The target is a two-component response regulator from Sandaracinus amylolyticus.

Target sequence: MARLLVAEDYDDFRELLADYLRARGHDVIEARNGAEAVEAARLEHPDAIVMDLMMPVRDGASATRELKSSSATRGIPVVAVTAAAPRGVPAQEICPGCDALVAKPVDFGTLLGTLASLLRS

Starting nanobody, numbered sequentially along the chain: QVQLVESGGGLVQAGGSLRLSCAASGFIFKIDILYWYRQAPGKEREWVAAIIIGDGFTRYADSVKGRFTISRDNAKNTVYLQMNSLKPEDTAVYYCNVEEWTSSDGRVKYWGQGTQVTVSA

All structures and binding outcomes here are computed predictions, and none comes from an experiment.

The first trial changes tyrosine 35 to asparagine in the nanobody's CDR1, where the ring rests against the target's Tyr10 and Asp12. Predicted affinity decreases sharply, so the starting sequence remains the working design. The variant cannot be placed on the target with any confidence, which leaves no new contacts to read. Asparagine is much shorter and more polar, and probably cannot replace the broad surface of the ring.

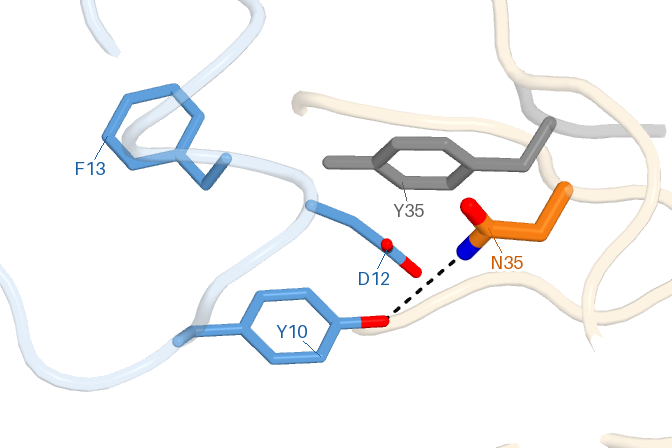
Tyrosine 35 to asparagine, with the old side chain in gray, the new one in orange, and target residues Tyr10, Asp12 and Phe13 in blue. The close-ups each come from a single predicted structure, whose polar contacts are dashed; the text goes by what most predictions agree on, which may be fewer bonds.

In CDR3, the second trial changes glutamate 99 to glutamine. The glutamate lies against the target's Tyr10 and hydrogen bonds to it. This variant is predicted to bind more tightly and becomes the working design. Gln99 itself only grazes target Asp12, but the binder's Trp101 now reaches target Tyr10 and Phe13. Elsewhere, binder Tyr37 loses its hydrogen bond to Tyr10, both it and binder Trp47 ease off Asp12, and binder Asp105 comes near the like-charged target Asp52. With such mixed changes in contact, the likelier explanation is electrostatic: glutamine keeps the shape of glutamate while removing a negative charge near the target's Glu8, Asp9 and Asp12.

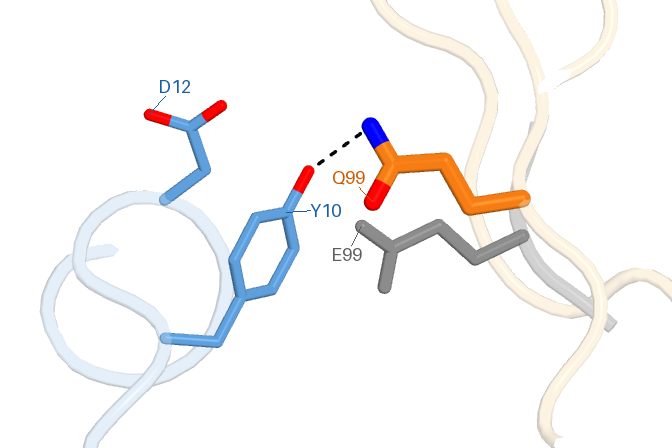
Glutamate 99 to glutamine, shown with target Tyr10 and Asp12.

The third trial takes phenylalanine 57 to leucine in CDR2. The phenyl ring lies along a target helix, across Leu16, Asp19, Tyr20 and Ala23. The result is a far poorer predicted binder, and Phe57 stays. No reliable bound arrangement emerges for the variant. Since leucine is also hydrophobic, this stretch of helix seems to need the reach and flat face of the ring.

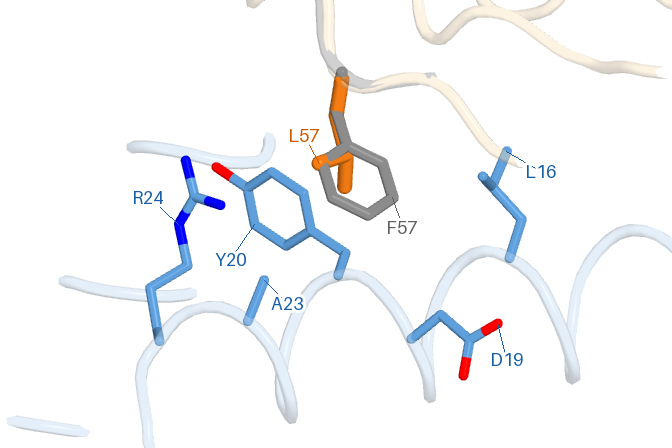
Phenylalanine 57 to leucine, with the variant superimposed on the earlier pose beside target Leu16, Asp19, Tyr20, Ala23 and Arg24.

Two substitutions enter the fourth trial: aspartate 32 to leucine in CDR1 and serine 103 to alanine in CDR3. Asp32 sits against the target's Pro105, while Ser103 only brushes its Ala83 and Ala84. Predicted affinity is essentially unchanged, and neither is kept. Both new residues touch what the old ones did. Binder Ile33 gains contact with target Phe108, binder Arg107 pairs with target Glu8, and binder Trp101 trades target Tyr10 and Phe13 for Ala83. The two positions may be tolerant, or their effects may cancel.

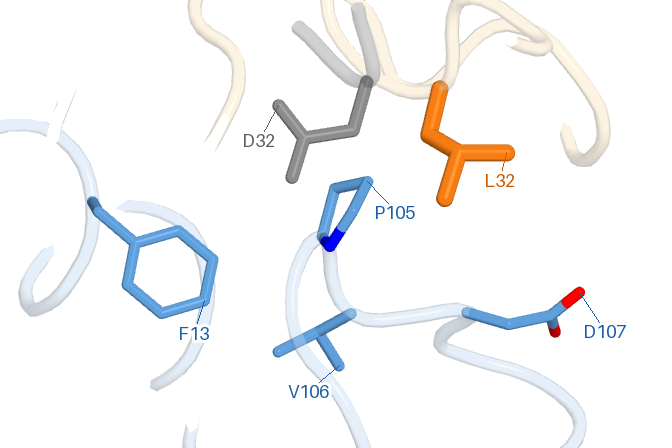
Aspartate 32 to leucine, with target Phe13, Pro105, Val106 and Asp107.

The fifth trial changes isoleucine 52 to valine, shortening a CDR2 side chain that meets a hydrophobic cluster formed by the target's Leu16, Tyr20 and Phe108. The variant is predicted to bind more weakly and is set aside. Val52 holds Leu16 and Phe108 but falls short of Tyr20, while binder Asp32 gains a hydrogen bond to the backbone of target Val106. The missing methyl group may cost some packing, at least in this sequence background.

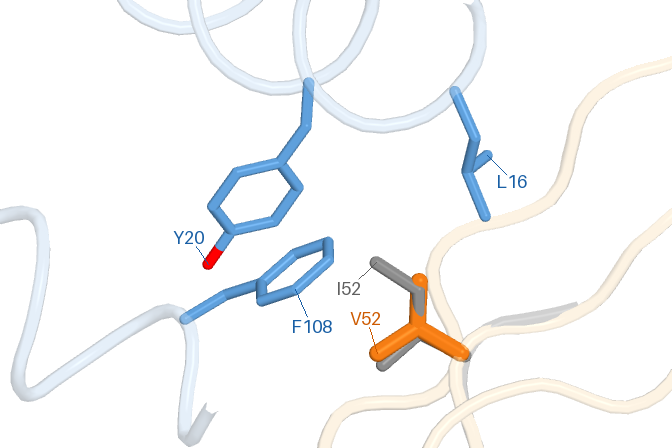
Isoleucine 52 to valine, beside target Leu16, Tyr20 and Phe108.

The sixth trial combines aspartate 32 to lysine with arginine 59 to glycine. Asp32 contacts target Pro105, while Arg59, in CDR2, stretches over the target's Glu15, Leu16 and Asp19 and forms salt bridges with both acids. Predicted affinity decreases, and the working design stands. Lys32 still meets Pro105, but Gly59 hardly reaches the helix, and among other small shifts binder Asp55 stops resting on target Tyr20. The lost salt bridges are the natural suspect, although the two substitutions are not tested separately.

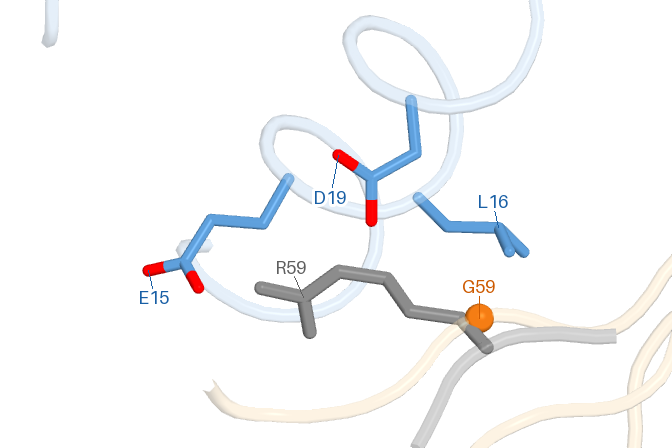
Arginine 59 to glycine, with target Glu15, Leu16 and Asp19.

In the seventh trial, isoleucine 31 to asparagine in CDR1 accompanies glycine 106 to glutamate in CDR3. Neither original residue has a consistent contact with the target. The pair gives a better predicted binder, and both pass into the working design. Asn31 settles against the target loop of Pro105, Val106 and Asp107 as binder Asp32 leaves Pro105, whereas Glu106 finds no steady partner. In the framework, Tyr37 recovers its hydrogen bond to target Tyr10 and Trp47 returns to target Asp12, while CDR3's Trp101 moves from target Tyr10 and Phe13 to Ala83. A small amide plausibly suits this partly polar loop, but an indirect effect of Glu106 on the shape of CDR3 cannot be excluded.

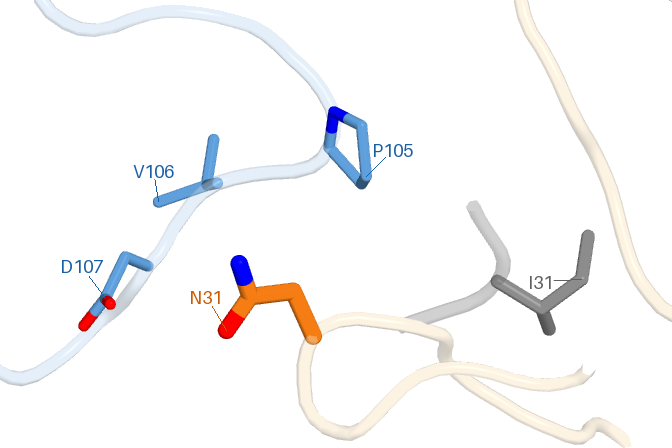
Isoleucine 31 to asparagine, with the earlier binder superimposed on the variant's pose beside target Pro105, Val106 and Asp107.

The eighth trial changes arginine 107 to phenylalanine in CDR3. The arginine forms a salt bridge with target Glu8 and leans on Tyr10, though it also lies near the target's positively charged Lys104. The variant is predicted to bind much more weakly, so Arg107 is retained. Phe107 still contacts Tyr10 but cannot pair with Glu8, and binder Trp101 loses touch with target Pro105. The salt bridge appears to be worth more than any relief from repulsion by Lys104.

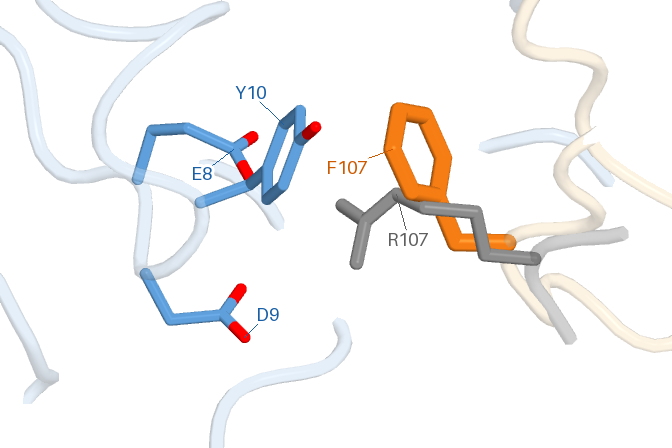
Arginine 107 to phenylalanine, near target Glu8, Asp9 and Tyr10.

Nearby in CDR3, the ninth trial takes aspartate 105 to glutamine. The aspartate nestles against the target's Met54 and Ala83, hydrogen bonds to Thr82 and the Ala83 backbone, and pairs with Lys104, all while close to the target's acidic Asp52. Predicted affinity decreases steeply, and the substitution is dropped. Gln105 keeps the packing and the Thr82 bond and adds target Ala84, but loses both the salt bridge and the backbone bond. A short carboxylate seems to fit this polar site well, with the lysine perhaps offsetting the neighboring acid.

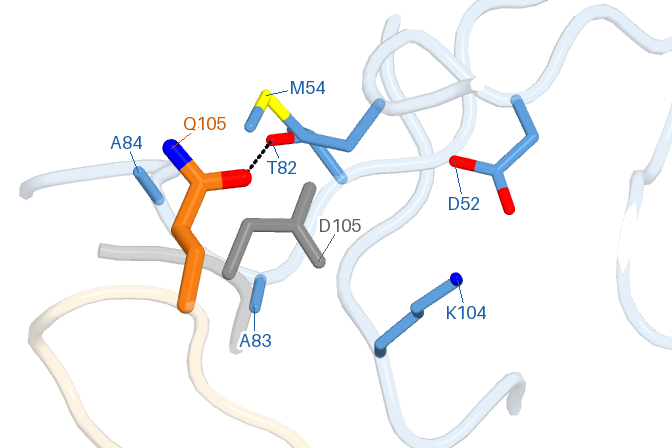
Aspartate 105 to glutamine, among target Asp52, Met54, Thr82, Ala83, Ala84 and Lys104.

The tenth trial pairs arginine 59 to tyrosine with serine 104 to leucine. Arg59 bridges the target's Glu15 and Asp19 across Leu16, and Ser104, in CDR3, skims its Met54. This is a much poorer predicted binder, and neither substitution goes forward. Tyr59 covers the same helical residues without the salt bridges, Leu104 remains marginal, and binder Phe57 slips off Leu16. Both trials that remove Arg59 therefore suggest that its charge matters, though each carries a second substitution that could contribute.

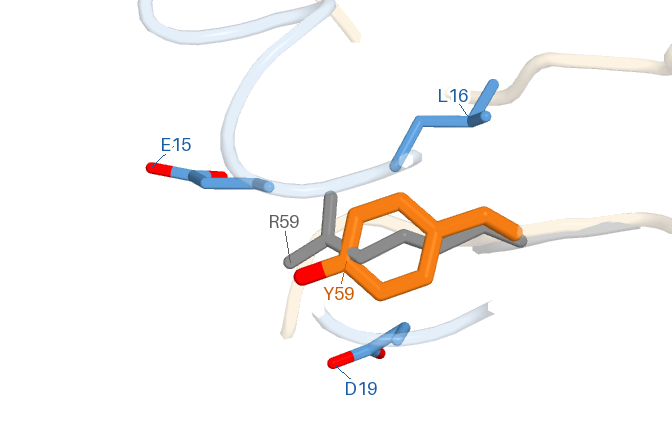
Arginine 59 to tyrosine, alongside target Glu15, Leu16 and Asp19.

The eleventh trial repeats isoleucine 52 to valine, now in a working design that carries Asn31 and Glu106. The isoleucine again touches target Leu16, Tyr20 and Phe108. Predicted affinity stays about level, and Ile52 is kept. Valine gives up Tyr20 just as before, so the contacts do not explain why the earlier penalty disappears. Reaching Tyr20 from this position is apparently not always important.

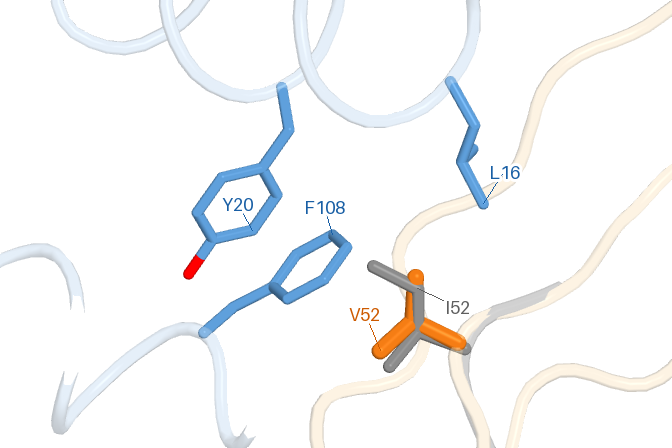
Isoleucine 52 to valine in this background, with target Leu16, Tyr20 and Phe108.

In the twelfth trial the substitution is arginine 107 to tryptophan, replacing the side chain that engages target Glu8 and Tyr10. There is a large decrease in predicted affinity, and the working design is unchanged. The indole contacts target Tyr10 and Phe13, but the Glu8 salt bridge is gone. Binder Asp105 also loses its bonds to target Thr82 and Lys104, and binder Trp47 leaves target Asp12. Besides lacking the charge, the bulky ring probably disturbs the polar network next door.

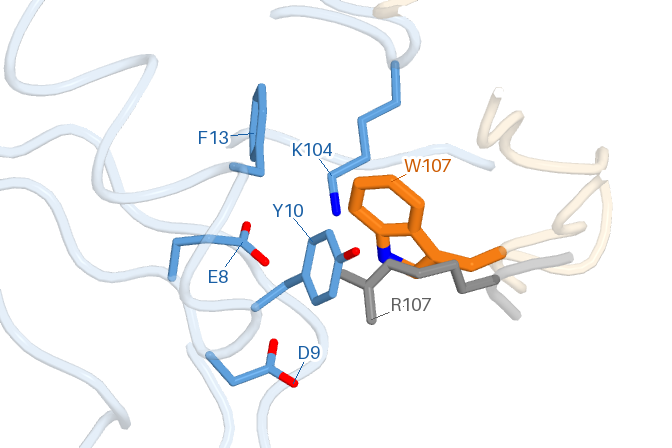
Arginine 107 to tryptophan, with target Glu8, Asp9, Tyr10, Phe13 and Lys104.

The thirteenth trial changes isoleucine 52 to leucine, moving the branch point of the side chain that faces target Leu16, Tyr20 and Phe108. The variant is predicted to bind about as tightly as the working design and is not adopted. Leu52 retains only Phe108. The position seems fairly forgiving among aliphatic residues, perhaps because binder Phe57 also covers Leu16 and Tyr20.

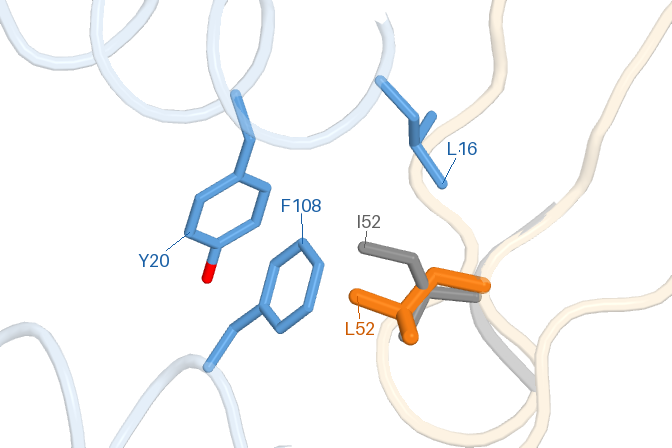
Isoleucine 52 to leucine, shown with target Leu16, Tyr20 and Phe108.

Also in CDR2, the fourteenth trial changes glycine 54 to lysine, at a position with no persistent target contact. Predicted affinity increases, and Lys54 joins the working design. Its amino group forms a salt bridge with target Asp107. Meanwhile binder Lys109 comes against target Tyr10, and binder Asn31 releases target Val106. The gain most likely comes from a long, flexible cation reaching an acid at the rim without crowding the center of the interface.

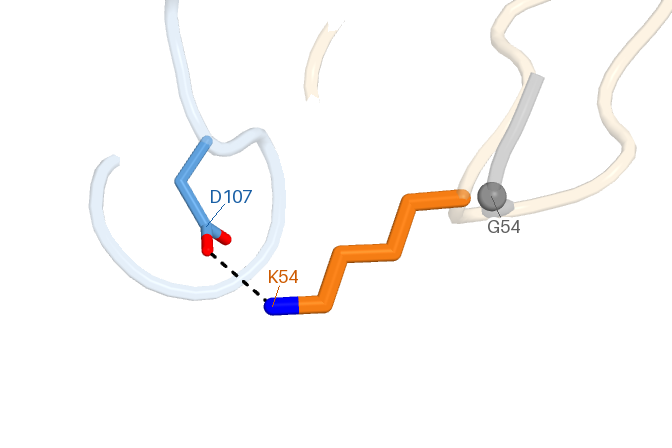
Glycine 54 to lysine, shown with target Asp107.

The fifteenth trial takes alanine 50 to tryptophan in CDR2, where the methyl group touches target Leu16. The variant is a far poorer predicted binder, so Ala50 remains. Trp50 still contacts Leu16, and some packing is gained elsewhere, but binder Tyr37 loses its hydrogen bonds to target Tyr10 and Asp12, and binder Tyr35 comes away from Asp12. The indole probably acts as a wedge, displacing these tyrosines from their partners.

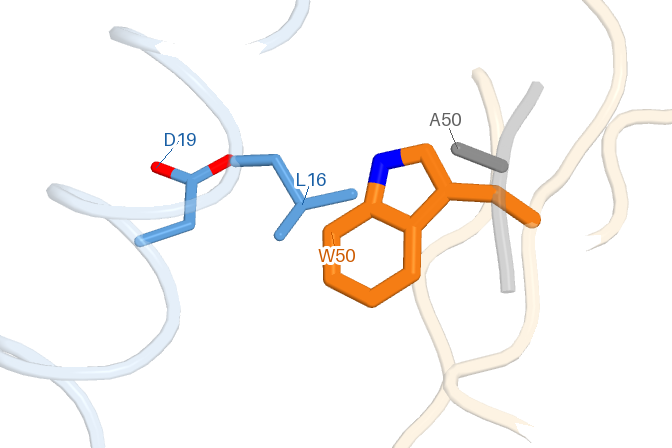
Alanine 50 to tryptophan, next to target Leu16 and Asp19.

The sixteenth trial changes arginine 107 to lysine, keeping the charge of the residue that pairs with target Glu8 and lies on Tyr10. The variant is predicted to bind more weakly and is not carried forward. Lys107 makes no salt bridge and only glances off Tyr10, although binder Lys109 gains a hydrogen bond to that tyrosine. Positive charge alone seems insufficient: arginine's longer reach and flat guanidinium group may be what lets it engage the acid and the ring together.

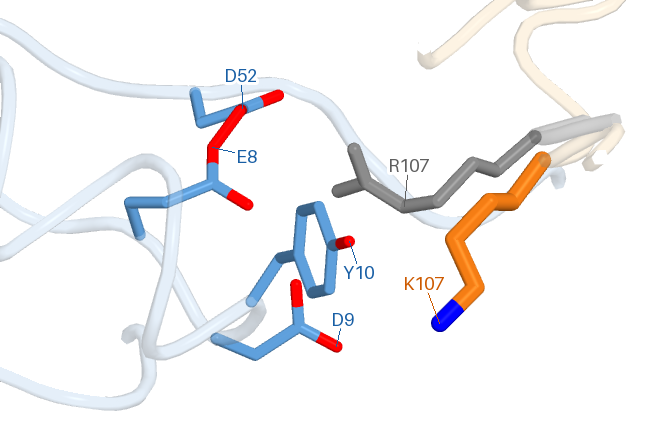
Arginine 107 to lysine, with target Glu8, Asp9, Tyr10 and Asp52.

The seventeenth trial combines serine 103 to glycine with arginine 107 to serine. Ser103 lightly touches target Ala83 and Ala84, while Arg107 holds target Glu8 and Tyr10. Predicted affinity decreases, and both are discarded. Gly103 stays peripheral, and Ser107 has no lasting contact. Binder Tyr35 gains contact with Tyr10, but binder Gln99 loses the hydrogen bond it makes to that residue in the working design, and binder Asp105 loses its salt bridge to target Lys104. This agrees with the other replacements of Arg107, though the glycine may play a part.

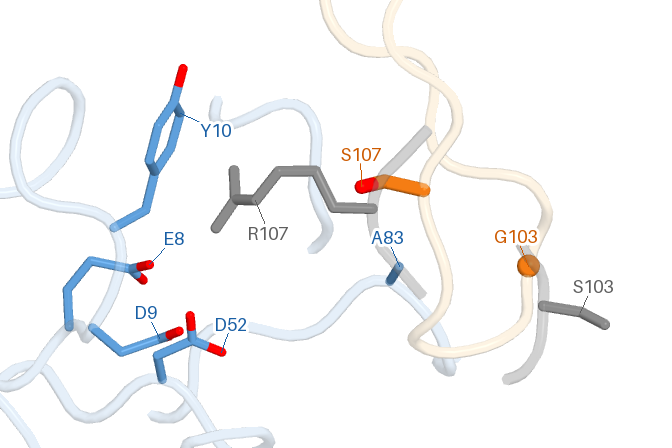
Arginine 107 to serine and serine 103 to glycine, with target Glu8, Asp9, Tyr10, Asp52 and Ala83.

The best design overall is the one from the fourteenth trial, which is predicted to bind far more tightly than the starting nanobody and has a confidently modelled interface. It carries isoleucine 31 to asparagine, glycine 54 to lysine, glutamate 99 to glutamine and glycine 106 to glutamate.

Final sequence: QVQLVESGGGLVQAGGSLRLSCAASGFIFKNDILYWYRQAPGKEREWVAAIIIKDGFTRYADSVKGRFTISRDNAKNTVYLQMNSLKPEDTAVYYCNVQEWTSSDERVKYWGQGTQVTVSA

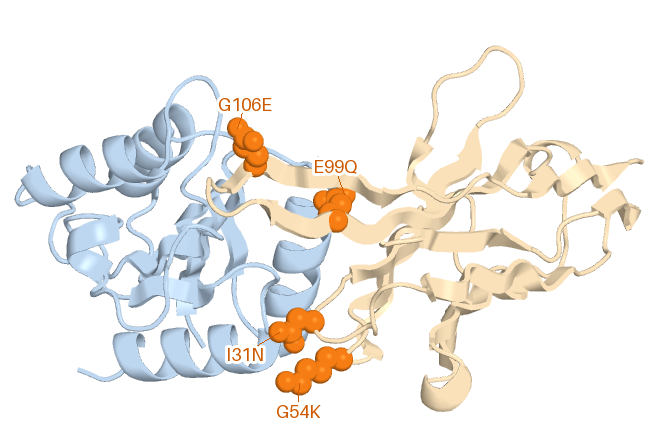
The whole final complex, with the target in pale blue, the binder in pale orange, and the side chains that differ from the start as orange spheres.

Against this target, the predictions favor a close-fitting hydrophobic center surrounded by well-placed charges. The target's Leu16, Tyr20 and Phe108 are best covered by an aromatic ring at binder position 57, a small residue at 50 and an aliphatic one at 52, alongside the untested Ile33. The binder's Tyr35 and Tyr37 hold the region around target Tyr10 and Asp12, where a neutral amide at binder position 99 is preferred to an acid.

Around that center, the favored pairings are binder Arg107 with target Glu8, binder Lys54 with target Asp107, binder Asp105 with target Thr82 and Lys104, and probably binder Arg59 with target Glu15 and Asp19. The binder's Asn31 and Glu106 are favored as a pair, with only the asparagine in steady contact. The predictions argue against bulk at binder position 50, giving up the rings at 35 or 57, neutralizing Asp105, and exchanging either arginine for a side chain that keeps the packing but loses the salt bridges.